The surface that this nanobody covers on its target, a glutathione peroxidase from Agaricomycetes, is a small helical patch. A proline, a tyrosine and an alanine offer nonpolar contact on one side, and an aspartate and a glutamine offer polar contact on the other. The structures described here, and all effects on binding, come from computer prediction and have not been measured in a laboratory.

The target sequence is: MAAKDLVESAIQENKVTVFSKSFCPYCKAAKSLFATNFPDVKLTVYELDQRDDGGDIQSYLAEKTGQRTVPNIFINQKHIGGNDSVQALHKKGELATLVA

The starting nanobody sequence is: QVQLQESGGGLVQPGGSLRLSCAASGLTSDDYIIGWFRQAPGKEREFVAMIDLLWGITDYADSVKGRFTISRDNGKNTVYLQMDSLKPEDTAVYYCAAMDKDELDYRNEDRYDSWGQGTQVTVSS

Predicted structure:
């Protein structure tokens, strides 16, 4: 219940939401991609390893999306995927369009 | 078939440095992780470092973090492990290995399909 409400509100209220773990190198890479290339775009980050409810959030995300891994990224309420997904979109120039 | 060949091992004094090379051939894409593992006498093989060839993402075992640096050349056919501030505990056979990237389980040696023959690093006190 609480994890579902948190996830759905985060996705609804923010253009870009990243569910992350602070130690994960792929999470760091995804966050760095946005910071470097889109510094004016607000990135809303949930560090699941730093939250008591992090496991519940990750379980809900797996139920919602089929993805158990981090980073787990949403843009404009759409599930984008992980680091490989956003890197690929950026290489094609499509990430700029999504965040515009 | 991915083929890997390590070089650069040797004998070094504590506090010294070595650079290991892993020459890779048969890579059909950039969708590989190259990992370094090591096995000391009487111990299980352990993860040392990895590099994601597509995005340049790296990770390290805690025991080597800050002392070892993994990198690759611009042609992406050679991966390097720069080993600084070497300790006797770093004495081991060092192996490079390759896996197809499909999960984040790169610390698990069982996920690596291709292995080099190993190069000996000896740090004598």
């Amino acid at each position: 219940m609480a994890a579902k409400d948190l996830v759905e509100s985060a996705i609804q209220e923010n253009k870009v939401t990243v569910f992350s773990k602070s130690f994960c190198p792929y999470c760091k890479a995804a966050k760095s991609l946005f910071a470097t290339n889109f510094p004016d775009v607000k990135l809303t980050v949930y560090e699941l390893d730093q939250r008591d409810d992090g496991g519940d959030i990750q379980s809900y995300l797996a139920e919602k999306t089929g993805q158990r891994t981090v980073p787990n990224i949403f843009i404009n309420q759409k599930h984008i995927g992980g680091n490989d997904s956003v890197q690929a979109l950026h290489k094609k120039g499509e990430l700029a369009t999504l965040v515009a | 078939q991915v083929q890997l060949q390590e070089s650069g091992g040797g004998l070094v004094q504590p506090g010294g440095s070595l650079r290991l090379s892993c020459a890779a051939s048969g890579l059909t894409s950039d969708d590989y992780i190259i990992g370094w593992f090591r096995q000391a006498p009487g111990k299980e093989r352990e993860f040392v470092a990895m590099i994601d060839l597509l995005w340049g993402i790296t990770d390290y075992a805690d025991s080597v973090k800050g002392r070892f640096t993994i990198s690759r050349d611009n042609g992406k056919n050679t991966v390097y492990l720069q080993m600084d501030s070497l300790k006797p505990e770093d004495t081991a056979v060092y192996y490079c290995a390759a896996m197809d990237k499909d999960e984040l389980d790169y610390r698990n040696e069982d996920r690596y399909d291709s292995w080099g023959q190993g190069t000996q690093v000896t740090v004598s006190s």

Residues are numbered sequentially along each chain, without an antibody numbering scheme. At the start, the binder's CDR2 loop supplies most of the interface. Its I57 lies against target P25, Y26 and A29, its D59 against P25, and its D52 against Y26, with which it also forms a hydrogen bond. Binder W55 rests on target Q87 and hydrogen bonds to D84. From CDR3, L104 touches target Y26 and K101 forms a salt bridge with target D84. Each mutant is made from, and compared with, the best design so far.

With I57->T in CDR2, the predicted complex seems more loosely bound. Isoleucine covers target P25, Y26 and A29, whereas the threonine mutant cannot be placed reliably on the target. Threonine keeps the branched shape but brings a hydroxyl group, which probably suits this nonpolar spot poorly.

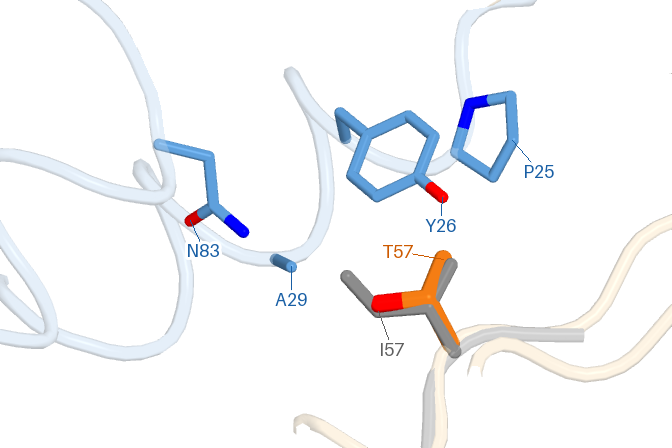
I57->T beside target P25, Y26, A29 and N83, with the old side chain gray, the new one orange and target residues blue. Dashes in these pictures mark polar contacts in a single prediction; the text follows the consensus of the predictions, so the two can differ.

The next mutant combines T58->L in CDR2 with K101->R and Y106->L in CDR3. Of the two designs, the better predicted binder is the starting one. Binder T58 grazes target P25, Y106 grazes P25 and Y26, and K101 pairs with D84. The mutant has no dependable binding orientation, and the loss cannot be assigned to any one change.

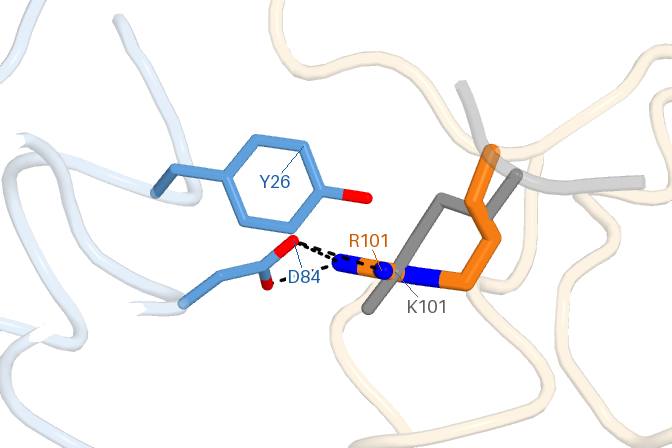
K101->R, shown with target Y26 and D84.

The W55->D mutant probably binds worse, according to the prediction. Tryptophan offers a broad ring to target Q87 and a hydrogen bond to D84. Aspartate lacks the ring and would bring negative charge toward D84, which may be why no convincing complex emerges.

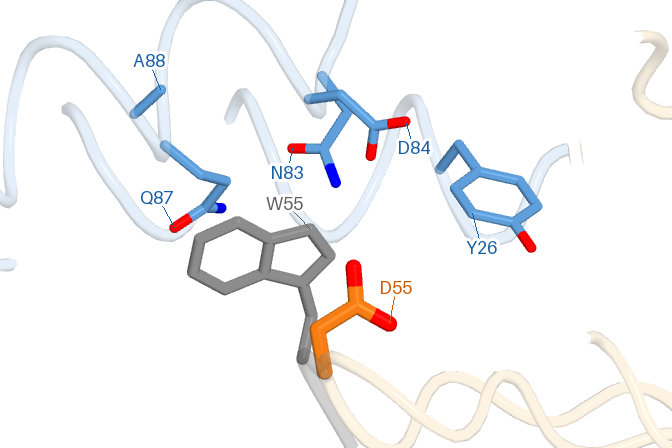
W55->D among target Y26, N83, D84, Q87 and A88.

With I57->V in CDR2 and L104->R and R107->L in CDR3 in place, predicted binding rises. The shorter V57 keeps contact with target P25 and Y26 but no longer reaches A29. R104 forms a salt bridge with target D84, where leucine only lay against Y26, and binder position 107 has no lasting contact in either form. The added charge pair is a plausible source of the gain, although this mutant does not isolate it. All three changes are carried forward.

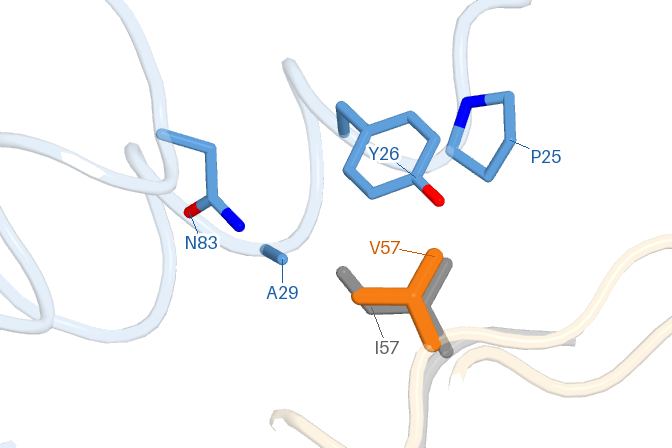
I57->V, shown with target P25, Y26, A29 and N83.

With V57->I, T58->V and Y106->N, the modelled complex seems far more loosely bound. Before the changes, binder V57 and Y106 both lie against target P25 and Y26, with T58 at the fringe of P25. Afterward, the binder's position is uncertain. Replacing an aromatic ring with a small amide could weaken this nonpolar cluster, but the other changes may share the responsibility.

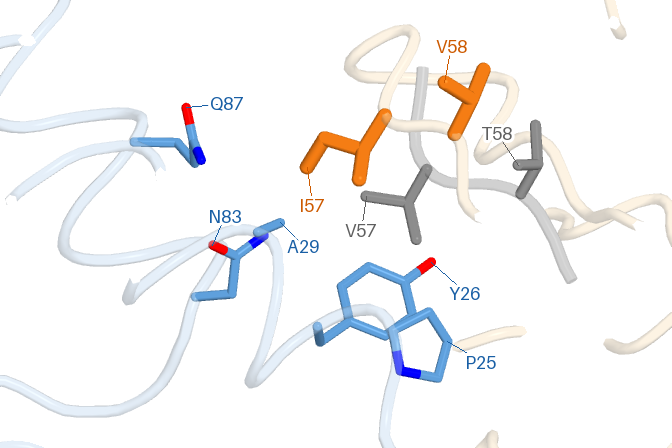
V57->I and T58->V near target P25, Y26, A29, N83 and Q87.

Between the best design so far and its D52->E mutant, the better predicted binder is the mutant, by a wide margin. The local contacts do not explain this, since glutamate gives up aspartate's hydrogen bond and packing with target Y26 and remains near the like charge of D84. Binder M50 and Y106 also leave Y26. Elsewhere, however, W55 reaches target K91, and R104 hydrogen bonds to target T69 and the backbone of V70. The gain may therefore come from a resettling of the whole interface. E52 is kept.

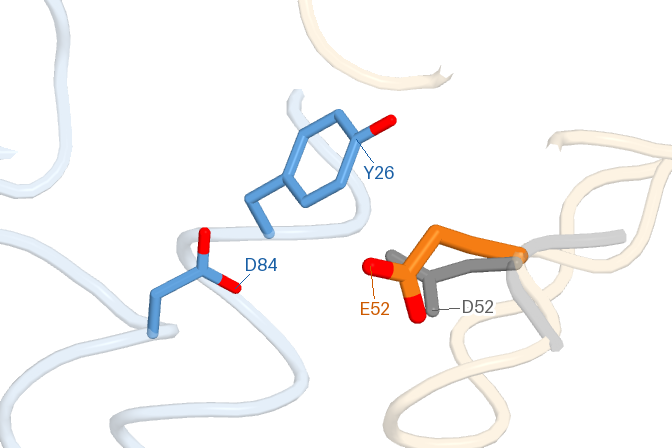
D52->E, shown with target Y26 and D84.

A mutant carrying I33->F in CDR1 with R104->F and Y106->E is expected to bind much worse. Binder I33 only brushes target Y26, while Y106 rests on P25 and R104 touches Y26 and hydrogen bonds to T69 and V70. A phenylalanine side chain cannot make those bonds, and glutamate is a poor partner for a proline ring. Either could contribute to the lack of a well-defined complex.

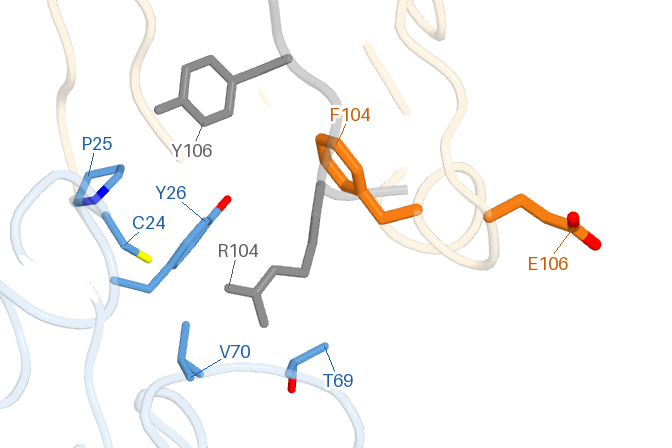
R104->F and Y106->E laid onto the earlier design's pose, with target C24, P25, Y26, T69 and V70.

With G56->D in place, predicted binding stays about level. Neither glycine nor aspartate at this CDR2 position keeps any contact with the target, so the new charge presumably faces solvent. The change is not retained.

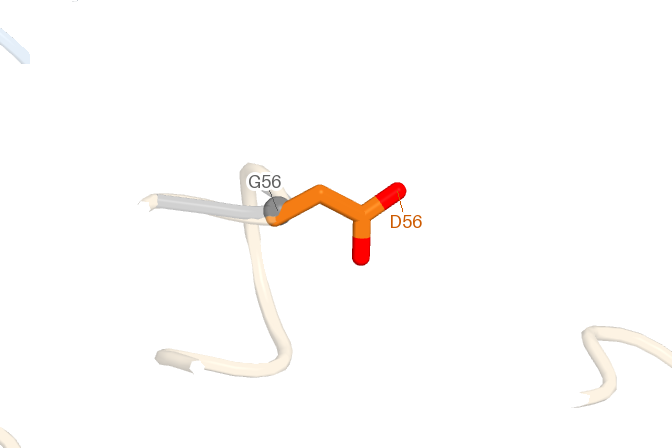
G56->D, with no target residue close enough to be drawn.

With E52->D, G56->D and T58->A together, the predicted complex seems much more loosely bound. D52 regains its hydrogen bond and packing with target Y26, D56 stays clear of the target, and A58 skims P25 as threonine did. Binder W55, meanwhile, loses target A88. Undoing the favorable glutamate may account for part of the drop, and a restored hydrogen bond evidently does not guarantee a better design.

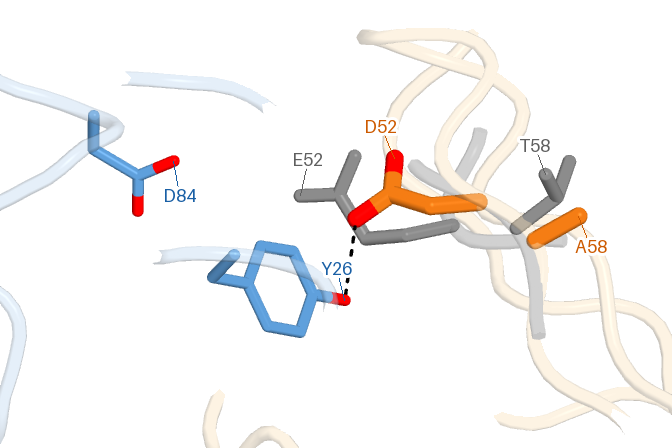
E52->D and T58->A, shown with target Y26 and D84.

Set against a mutant with W55->F, K101->F and R104->D, the best design so far is by far the better predicted binder. W55 spans target D84, Q87, A88 and K91, K101 pairs with D84, and R104 bonds to T69 and V70. The changes remove the indole's hydrogen-bond donor and two positive charges, and add an acid near an acidic target residue. No trustworthy arrangement is found for the mutant.

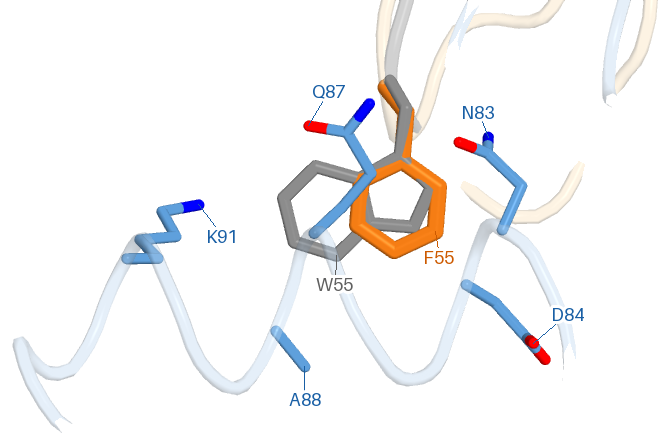
W55->F among target N83, D84, Q87, A88 and K91.

The mutant with E52->D, T58->A and K101->R probably binds better, in the model. D52 again engages target Y26, as does binder M50, and A58 remains marginal. R101 preserves the salt bridge to target D84, and R104 leaves T69 and V70 to pair with D84 as well. The same changes at 52 and 58 fared badly alongside G56->D, which points to R101 and its broad guanidinium group as a likely help. Yet K101->R also appeared in an earlier, weaker mutant, so context seems to matter. All three changes are carried forward.

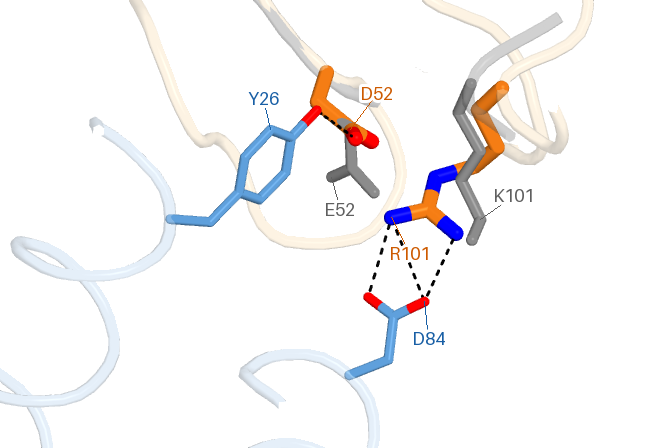
E52->D and K101->R, shown with target Y26 and D84.

With D52->H, W55->R and R104->G in place, predicted binding falls steeply. All three original side chains are engaged: D52 with target Y26, W55 with the stretch from D84 to K91, and R104 with Y26 and D84. The mutant finds no clear seat on the target, and with so much disturbed the individual costs cannot be separated.

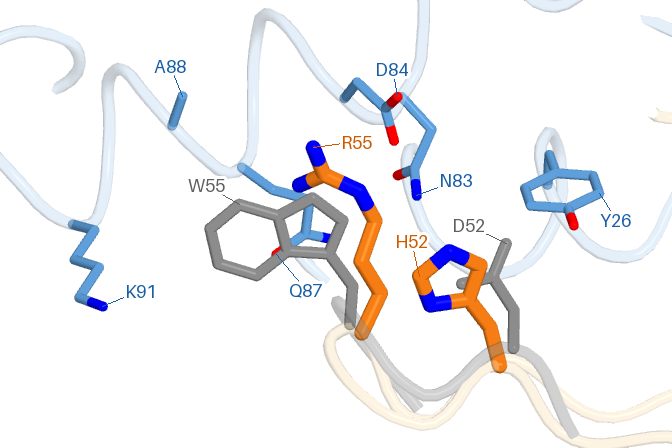
W55->R and D52->H laid onto the earlier design's pose, with target Y26, N83, D84, Q87, A88 and K91.

With V57->I, and M99->K and R104->D in CDR3, the computed complex seems far more loosely bound. I57 recovers target A29, and binder position 99 stays out of contact. D104, however, loses arginine's hold on target Y26 and D84 and merely grazes T69, while W55 slips off A88 and K91. The charge reversal is the likeliest cause, and the extra reach of isoleucine does not compensate.

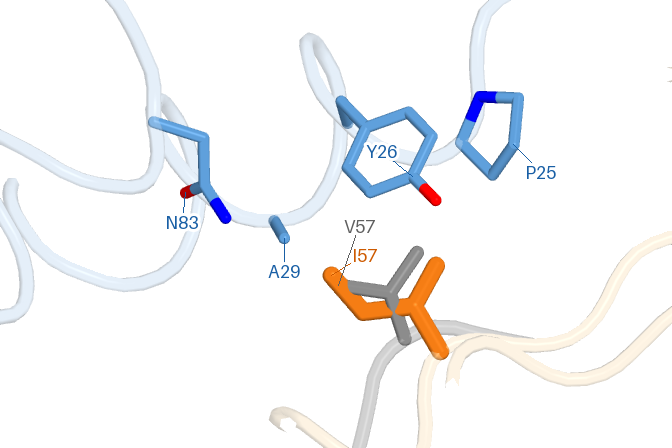
V57->I beside target P25, Y26, A29 and N83.

The next mutant has I33->V, D52->E and D59->K. Of the two designs, the best design so far is predicted to bind much better. Binder I33 borders target Y26, D52 hydrogen bonds to it and D59 lies against P25, but the mutant's contacts cannot be read with confidence. Glutamate at 52 helped earlier, so either its benefit depends on its neighbors or the other changes outweigh it.

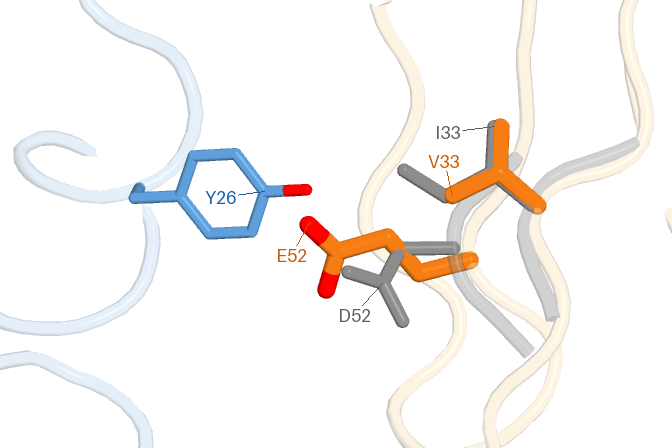
D52->E and I33->V laid onto the earlier design's pose, with target Y26.

The R104->L mutant is likely to bind far worse, by prediction. Leucine still touches target Y26 but cannot form the salt bridge with D84. Binder Y106 gains contact with Y26, while W55 loses its packing against D84 and K91. This single change isolates the value of R104 and suggests that nonpolar contact cannot stand in for its polar interactions.

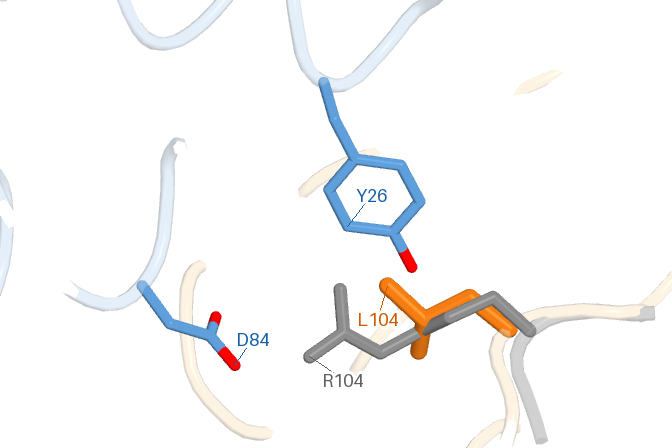
R104->L, shown with target Y26 and D84.

With D59->V in place, modelled binding falls sharply. Valine lies against target P25 just as aspartate does, so the contacts do not explain the result. The carboxylate may support the binder's own structure or its overall charge balance.

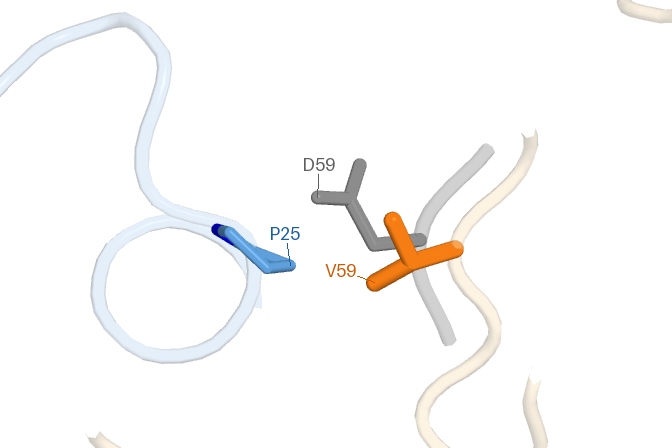
D59->V beside target P25.

With D52->V, the predicted complex seems much more loosely bound. Aspartate hydrogen bonds to target Y26, which the valine side chain cannot do, and the mutant has no reliable placement. Glutamate once did well without that bond, so the need may be for an acidic or polar group more generally, perhaps to organize the nearby binder loops.

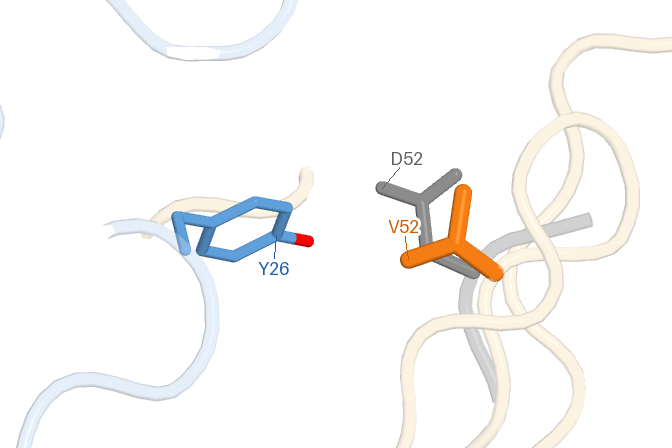
D52->V laid onto the earlier design's pose, with target Y26.

Between the best design so far and a mutant with G56->D, R101->K and R104->I, the former is much the better predicted binder. D56 again makes no steady contact, and K101 keeps the salt bridge to target D84 while also touching Y26. I104 meets target T69 in place of Y26 and D84, and binder D52 now sits near the like charge of D84. Less positive charge around that target aspartate is a reasonable explanation.

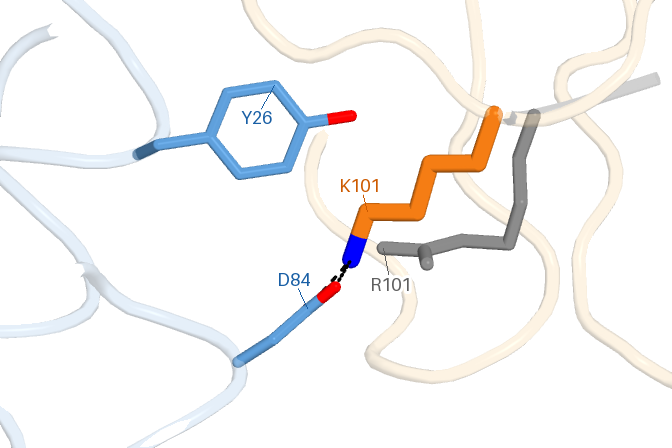
R101->K, shown with target Y26 and D84.

The R104->Y mutant probably binds far worse, according to the model. Tyrosine rests against target T69 and gives up arginine's contacts with Y26 and D84. Binder E103 moves in to touch Y26 and hydrogen bond to target N83, but this brings its negative charge close to D84. M50 also loses Y26, and W55 loses packing against D84 and A88. A large ring appears to be no substitute for arginine here.

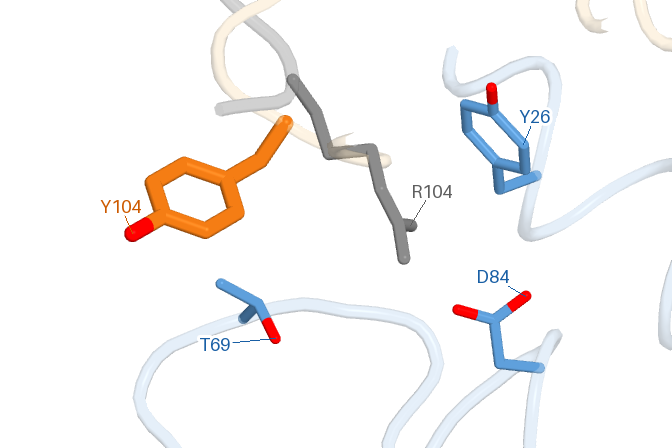
R104->Y, shown with target Y26, T69 and D84.

The best design overall is the one made by E52->D, T58->A and K101->R. Relative to the start it carries I57->V, T58->A, K101->R, L104->R and R107->L. It is predicted to bind far better than the starting nanobody, and its interface is modelled with confidence.

Its sequence is: QVQLQESGGGLVQPGGSLRLSCAASGLTSDDYIIGWFRQAPGKEREFVAMIDLLWGVADYADSVKGRFTISRDNGKNTVYLQMDSLKPEDTAVYYCAAMDRDERDYLNEDRYDSWGQGTQVTVSS

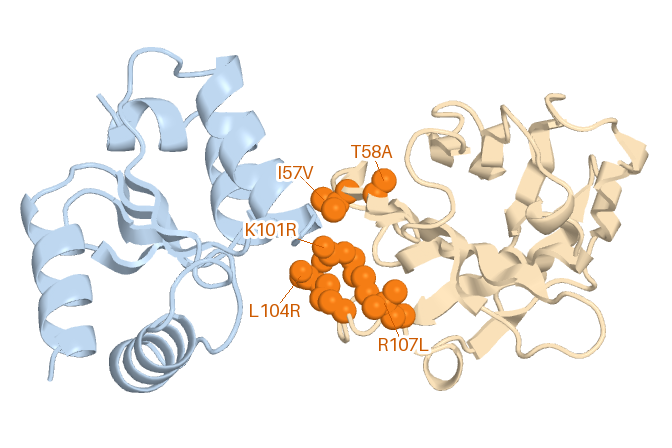
The whole final complex, with the target pale blue, the binder pale orange and the side chains that differ from the start as orange spheres.

The predictions favor a binder that surrounds target D84 with positive charge and covers target P25 and Y26. Arginines at binder positions 101 and 104 both pair with D84, and the evidence is strongest for 104, where leucine and tyrosine each cause a large predicted loss. Tryptophan at 55 adds a hydrogen bond to D84 and lays its ring along target Q87, A88 and K91. Over P25 and Y26, the favored arrangement has a branched nonpolar residue at binder position 57, valine in the final design, flanked by M50 and Y106. Position 52 does best with an acid, aspartate or glutamate according to its surroundings, and position 59 prefers aspartate to valine for reasons the contacts do not reveal.

The changes to avoid, on these predictions, are an acid at binder position 55, an acidic or uncharged residue at 104, a polar threonine at 57, and valine at 52 or 59. Positions 56 and 107 make no steady contact and appear to offer little direct hold on this target.